The target is an HPt domain-containing protein.

Target sequence: MEDLDQIMAQRLAKTRDLFLKVLAERDREIVEARRKVEQEEAPIDTGMAEIRSVYHRIAGSAGSLGFADFGDLASTFEATIDSLREARRTDPTGWAAVVRDSEIFRSRIAQLLQNR

Starting binder sequence: MKLTFDEAVEKALKRGYSIIAYQKNKSSKGKKAALAILKNEKGKYLFVFYNIKDGLLIYEGKEFNAKDYPSEDELFEDLILFFIYRS

Structure prediction before any mutation:
Amino acid sequence: MEDLDQIMAQRLAKTRDLFLKVLAERDREIVEARRKVEQEEAPIDTGMAEIRSVYHRIAGSAGSLGFADFGDLASTFEATIDSLREARRTDPTGWAAVVRDSEIFRSRIAQLLQNR
Amino acid sequence: MKLTFDEAVEKALKRGYSIIAYQKNKSSKGKKAALAILKNEKGKYLFVFYNIKDGLLIYEGKEFNAKDYPSEDELFEDLILFFIYRS
């Protein structure tokens, strides 16, 4: 009984550890998407779609893996990008809003990785 | 008819699966998410996930057989990474 409970707790902790290791990759994907737009290697709409994809993947897994508030943040920022694209605000003003949100998100990633 | 997370886990238990990991989570905004990992007597795994965005997700079958891994922990890691990378 106690050994099984400890095994299950270790597996859940491993689940969280695996998710956190993937977050470093997600952070780099955000940085790269922004770099390409800001260096005119990709259009703004493409950069928005790439960052949206990062938020989408995190929103789809974070809550089930024990990071429910972080998953909600990802969902919120994904929805902001959807609203901008639906309103055809894939312009420099819309991009600035996406960049500001991404800095908040990246700060949260850094906090989660620091508190491993 | 759409299954709930609890109904899906109950159906798996009736099929001879046993729970090996189980977690229900709720965000500060009240959004629910859940995870159950189950194993049957043949060593086959069943993953049940729930979140509001995707709904209920169930992964089952021969793709995740214990015999294909050196240990149960390595199978478990692979299943979790599959879930993380599934999109």

Every structure and binding outcome here is a computational prediction, and none comes from an assay.

## Round 1: N51D

Binder Asn51, on strand 3, hydrogen-bonds to the backbone of target Gly60. With N51D, predicted affinity is essentially unchanged, and the starting design remains the parent. Asp51 only grazes target Ala59, Gly60 and Ser64, which suggests that the original hydrogen bond contributes little.

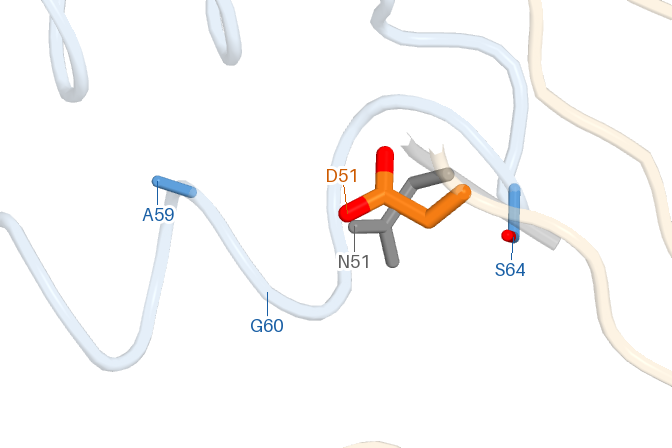
N51D, with the old side chain in gray, the new one in orange, and target Ala59, Gly60 and Ser64 in blue. The close-ups each come from a single predicted structure, whose polar contacts are dashed; a bond that most other predictions lack is treated as absent in the text.

## Round 2: I20L

I20L changes a strand 1 residue that lightly brushes target Met8 and Arg11. The variant is predicted to bind more tightly and becomes the parent. The backbone of Leu20 now hydrogen-bonds to target Arg11. Moving the side chain's branch away from the main chain may let the strand settle within reach of that arginine.

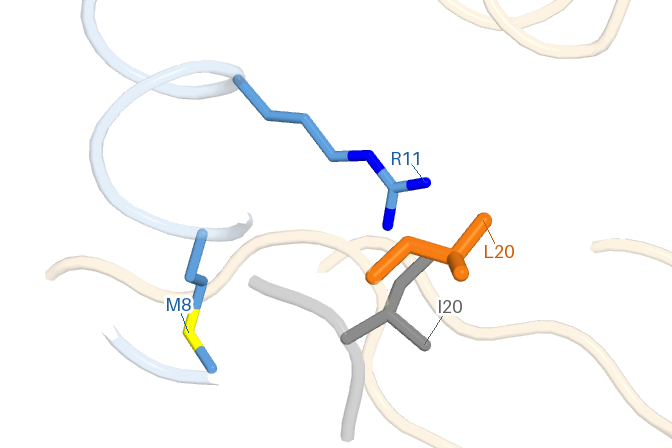
I20L beside target Met8 and Arg11.

## Round 3: Q23Y

Further along strand 1, binder Gln23 rests against target Leu12 and hydrogen-bonds to the backbone of target Ser64. Q23Y is predicted to weaken binding greatly, so it is dropped. The variant cannot be placed reliably on the target. A rigid ring probably fits poorly where a slim, flexible amide reaches the backbone.

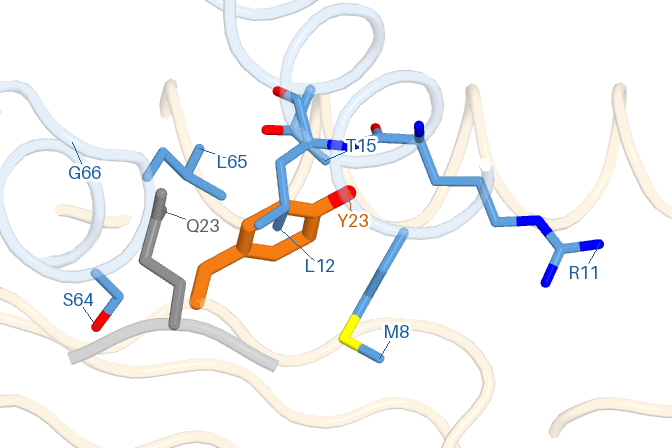
Q23Y laid onto the parent's pose, near target Leu12, Ser64 and Leu65.

## Round 4: L35V

L35V shortens a strand 2 side chain that lies against target Ser64. Predicted affinity decreases sharply, and the parent keeps Leu35. No dependable model of the complex emerges. Although both residues are hydrophobic, leucine's particular reach and shape seem to matter here.

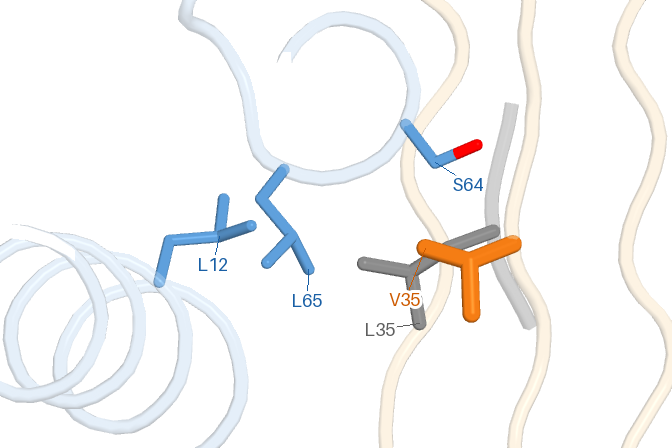
L35V with target Leu12, Ser64 and Leu65.

## Round 5: Q23R+R86L

This pair replaces binder Gln23, which contacts target Leu12 and Ser64, and Arg86 on binder helix 2, which hydrogen-bonds to the backbone of target Gly60. The variant is far inferior by the score and is set aside. Its position on the target is uncertain. Either substitution could disrupt a bond to the target's backbone, and their effects cannot be separated.

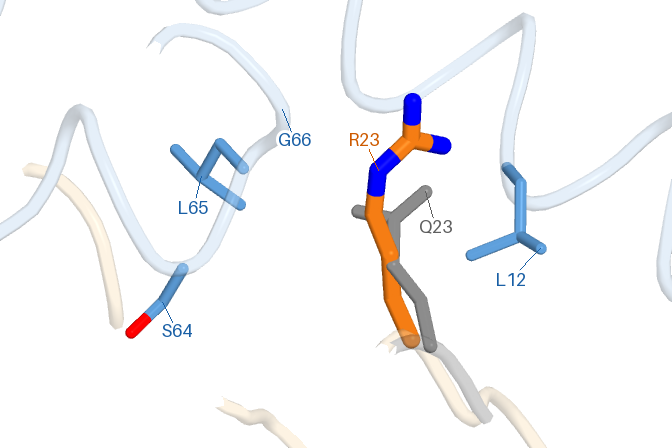
Q23R near target Leu12, Ser64, Leu65 and Gly66.

## Round 6: Y85M

Tyr85, on binder helix 2, leans on target Val22 and hydrogen-bonds to target Glu25. The Y85M variant is predicted to bind more weakly, so tyrosine stays. Met85 still touches Val22 but has no hydroxyl to offer Glu25, and binder Ser87 loses contact with target Arg57. Tyrosine probably suits this spot because it serves a nonpolar and a charged neighbor at once.

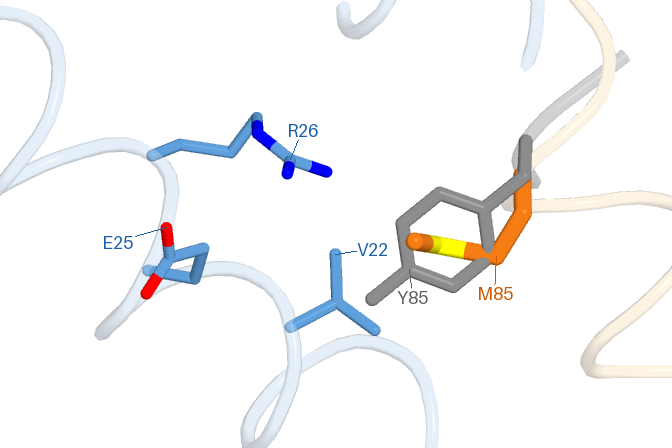
Y85M alongside target Val22, Glu25 and Arg26.

## Round 7: S27V

S27V alters a strand 1 serine that sits against target Ala68 and Asp69 and hydrogen-bonds to target Asp72. Predicted affinity decreases steeply, and the parent stands. The model gives no trustworthy arrangement to inspect, but trading a small hydrogen-bond donor for a greasy branch is a plausible liability beside two aspartates.

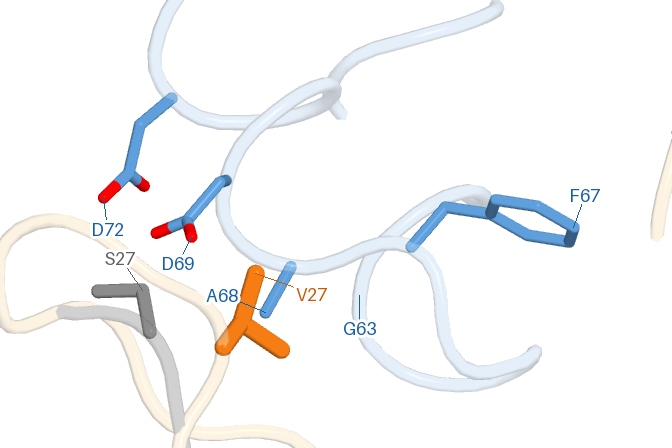
S27V laid onto the parent's pose, by target Ala68, Asp69 and Asp72.

## Round 8: R86G

R86G removes the side chain of binder Arg86, the residue bonded to the backbone of target Gly60. The variant is predicted to bind far more weakly and is discarded. It has no well-defined docking position. Besides possibly losing that bond, the flexible glycine may loosen the end of the binder's helix.

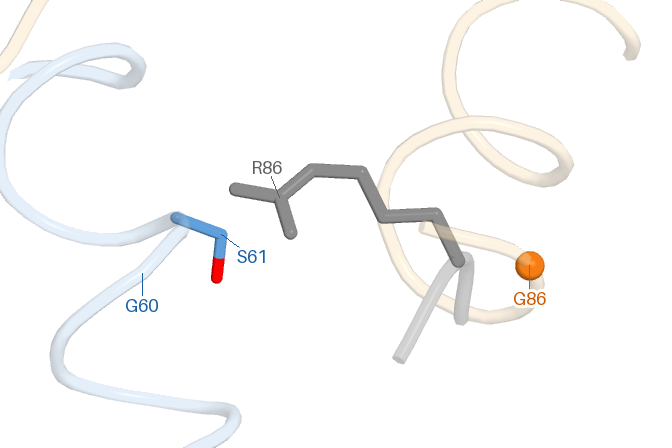
R86G next to target Gly60 and Ser61.

## Round 9: I84R

On binder helix 2, Ile84 nestles among target Leu18, Phe19, Val22 and Leu65. I84R is far inferior by the score and is not kept. No reliable complex is predicted. The likely problem is that this oily patch gives a long, charged side chain nothing to compensate for leaving water.

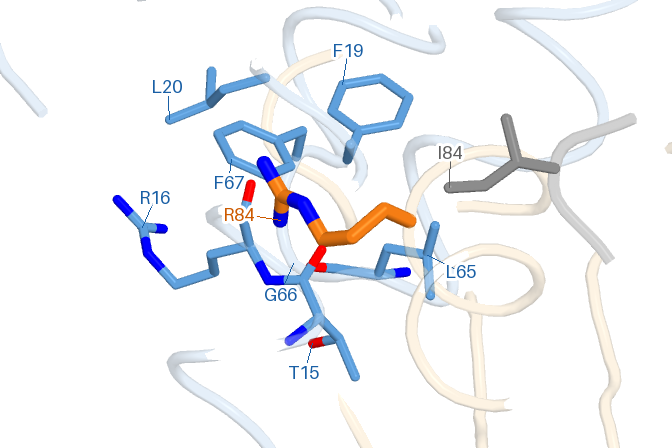
I84R laid onto the parent's pose, near target Thr15, Phe19 and Leu65.

## Round 10: A21L

Binder Ala21, on strand 1, makes only glancing contact with target Met8 and Leu12. A21L is predicted to weaken binding severely, leaving the parent unchanged. The variant's placement is too uncertain for contacts to explain the loss, though leucine's branched shape may sit awkwardly here.

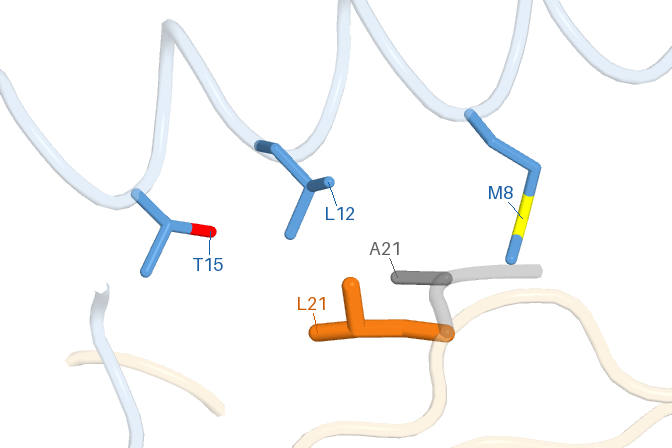
A21L with target Met8, Leu12 and Thr15.

## Round 11: F83H

F83H swaps the ring on binder helix 2 that presses against target Ser61, Ser64 and Leu65. Predicted affinity decreases, and the substitution is dropped. His83 still touches Ser61 and Leu65 and adds a hydrogen bond to Ser64, while binder Ala34 and Tyr50 lose their backbone bonds to that serine. A polar ring may be unwelcome beside target Leu65, even with a new hydrogen bond.

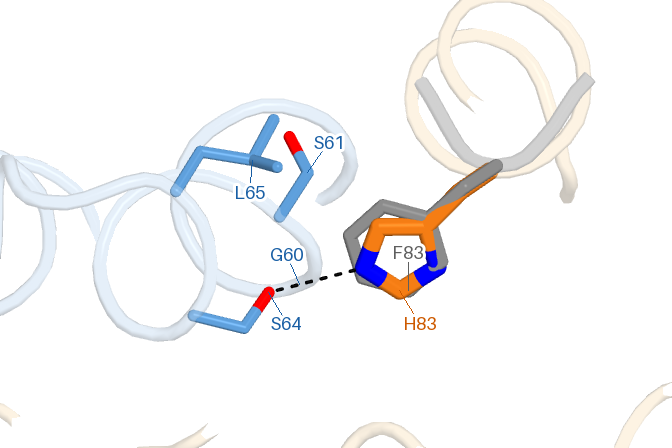
F83H among target Gly60, Ser61, Ser64 and Leu65.

## Round 12: K53I+I84V

Lys53, in a binder loop, touches and hydrogen-bonds to target His56 and forms a salt bridge with target Glu78. Binder Ile84 occupies the hydrophobic patch around target Phe19. With K53I+I84V, the design is predicted to bind much more weakly, so neither is retained. No convincing bound structure results. Losing the charge, trimming the hydrophobic side chain or both could be responsible.

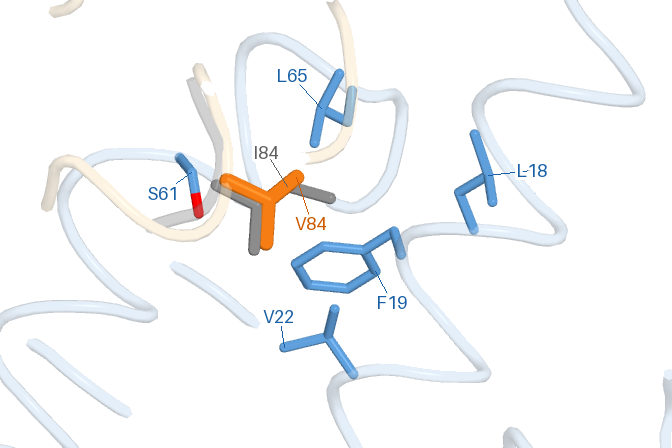
I84V facing target Leu18, Phe19, Val22 and Leu65.

## Round 13: R15E+F83V

Arg15, on binder helix 1, has no consistent contact with the target, while binder Phe83 meets target Ser61, Ser64 and Leu65. R15E+F83V is superior by the score, and both substitutions pass into the parent.

Glu15 also lacks a steady target partner, and Val83 touches only Leu65. Binder Ala33 gains contact with target Ser64, while binder Ala34 and Tyr50 lose their backbone bonds to it and binder Leu81 parts from target Leu18. Those same bonds vanish with F83H, so their loss alone probably does not explain that result. A compact nonpolar residue may suit position 83, but the charge reversal could contribute too, and neither substitution is tested alone.

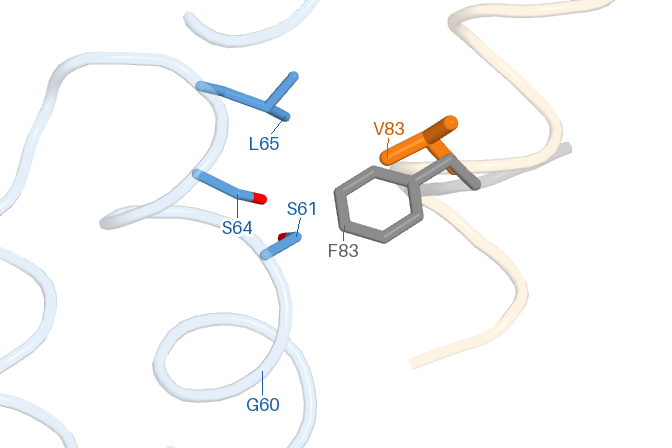
F83V with target Gly60, Ser61, Ser64 and Leu65.

## Round 14: E72Q+I80S

Both substitutions fall on binder helix 2, where Glu72 now only skims target Arg11 and Ile80 lies against target Thr15 and Leu18. Predicted affinity decreases greatly, and the pair is rejected. The binding geometry is unresolved. Losing isoleucine's hydrophobic surface is a reasonable suspect, although removing the glutamate's charge may also matter.

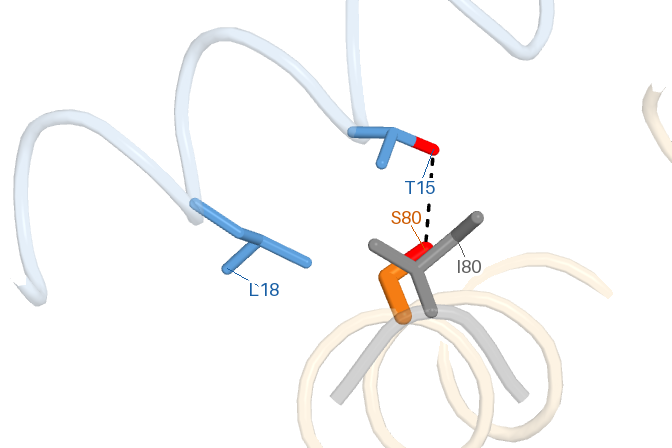
I80S opposite target Thr15 and Leu18.

## Round 15: Y22F+A33V

Binder Tyr22, on strand 1, just reaches target Leu12, and Ala33, on strand 2, sits against target Gly63 and Ser64. Y22F+A33V is far inferior by the score, so the parent carries on. The variant finds no reliable seat on the target. Valine may crowd the close approach to Gly63, but an effect of the missing tyrosine hydroxyl cannot be excluded.

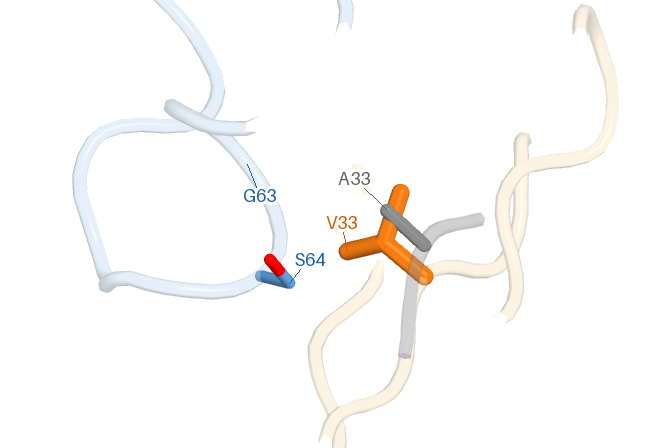
A33V beside target Gly63 and Ser64.

## Round 16: K31Y

K31Y replaces a strand 2 lysine that lies against target Asp72. It is predicted to weaken binding greatly and is left behind. Tyr31 makes no lasting target contact, and binder Lys32 instead forms a salt bridge with Asp72. Binder Gln23 and Ser28 lose hydrogen bonds to target Ser64 and Asp69, respectively, and binder Ser27 comes off target Ala68. The region appears to shift at a cost the new salt bridge cannot repay.

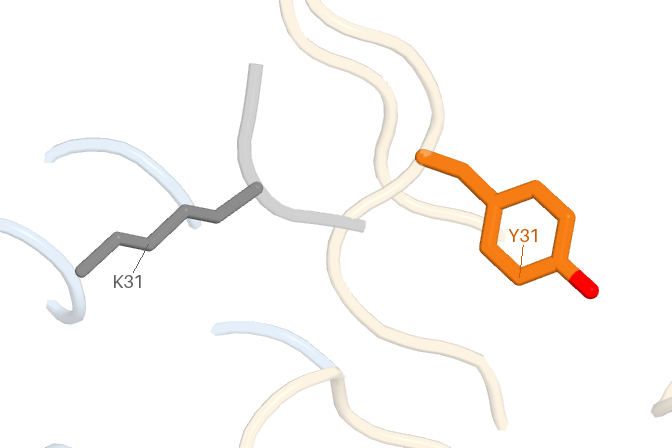
K31Y, with the parent laid onto the variant's pose and no target residue close enough to draw.

## Round 17: A21F

In the current parent, binder Ala21 only brushes target Met8. With A21F, predicted affinity increases, and the variant becomes the parent. Phe21 spreads across target Arg11, Leu12 and Thr15. Since leucine fares so poorly here, a flat ring may fit where a branched chain does not, although the two are tested in different parents.

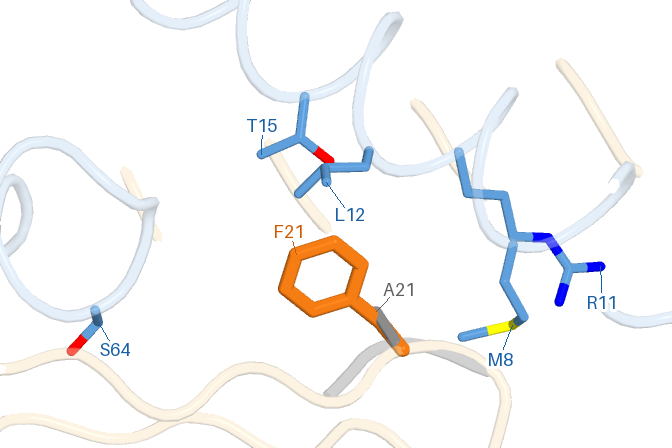
A21F alongside target Met8, Arg11, Leu12 and Thr15.

## Round 18: L35F

L35F enlarges the strand 2 leucine that contacts target Ser64. The variant is predicted to bind more weakly, and leucine is retained. Phe35 reaches both Ser64 and Leu65 of the target, while binder Asn25 shifts its contact from target Gly63 to Gly66. The ring may nudge the neighboring strand aside. With valine also disfavored, this position seems to need a close match in size and shape.

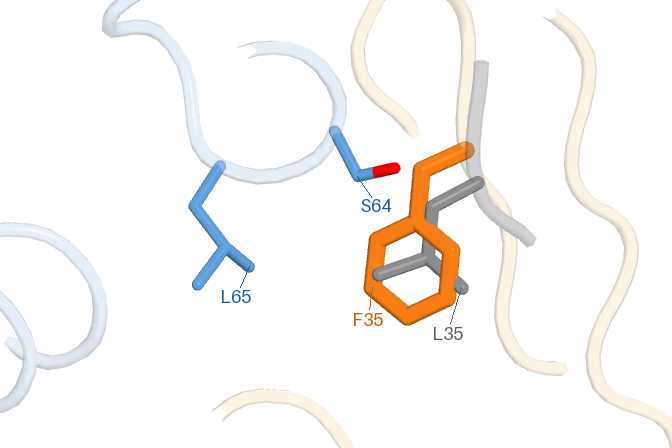
L35F next to target Ser64 and Leu65.

## The best design

The best design in the series carries R15E+I20L+A21F+F83V and is predicted to bind far more tightly than the start, with a confidently modelled interface.

Final binder sequence: MKLTFDEAVEKALKEGYSILFYQKNKSSKGKKAALAILKNEKGKYLFVFYNIKDGLLIYEGKEFNAKDYPSEDELFEDLILFVIYRS

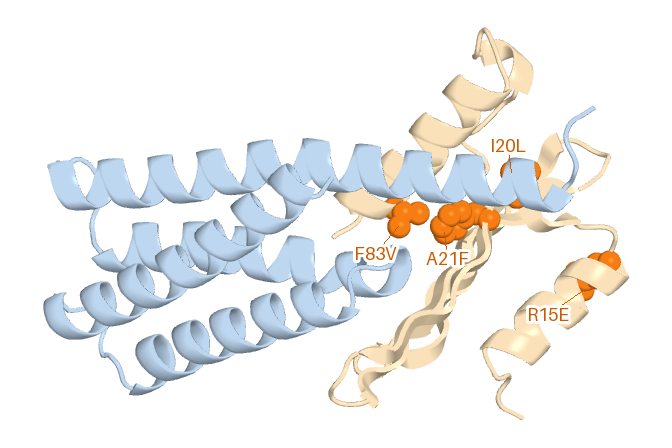
The final complex, with the target in pale blue, the binder in pale orange and the side chains that differ from the start as orange spheres.

## What this target wants

The predictions favor a nonpolar face on binder helix 2. Ile80 covers target Thr15 and Leu18, and Ile84 fills the patch formed by target Leu18, Phe19, Val22 and Leu65. At its edge, binder Tyr85 supplies a ring for target Val22 and a hydroxyl for target Glu25. Position 83 appears to prefer a nonpolar residue, though valine's advantage is seen only together with R15E.

On the binder's strands, the models favor leucine at 20, whose backbone bonds to target Arg11, and a flat aromatic ring at 21. Around target Gly63 to Leu65, they favor glutamine at 23, leucine at 35 and probably a small residue at 33. The acidic target residues Asp69 and Asp72 pair well with binder Ser27, Ser28 and Lys31, which offer small hydrogen-bond donors and a positive charge.

The predictions argue against arginine at binder position 84, histidine at 83, methionine at 85, valine at 27, tyrosine at 23 or 31, and resizing Leu35. They also disfavor leucine at 21 and glycine at 86, even though Arg86 is not among the final design's main contacts. An added contact is no guarantee of higher predicted affinity, so each side chain is best judged together with what happens to its neighbors.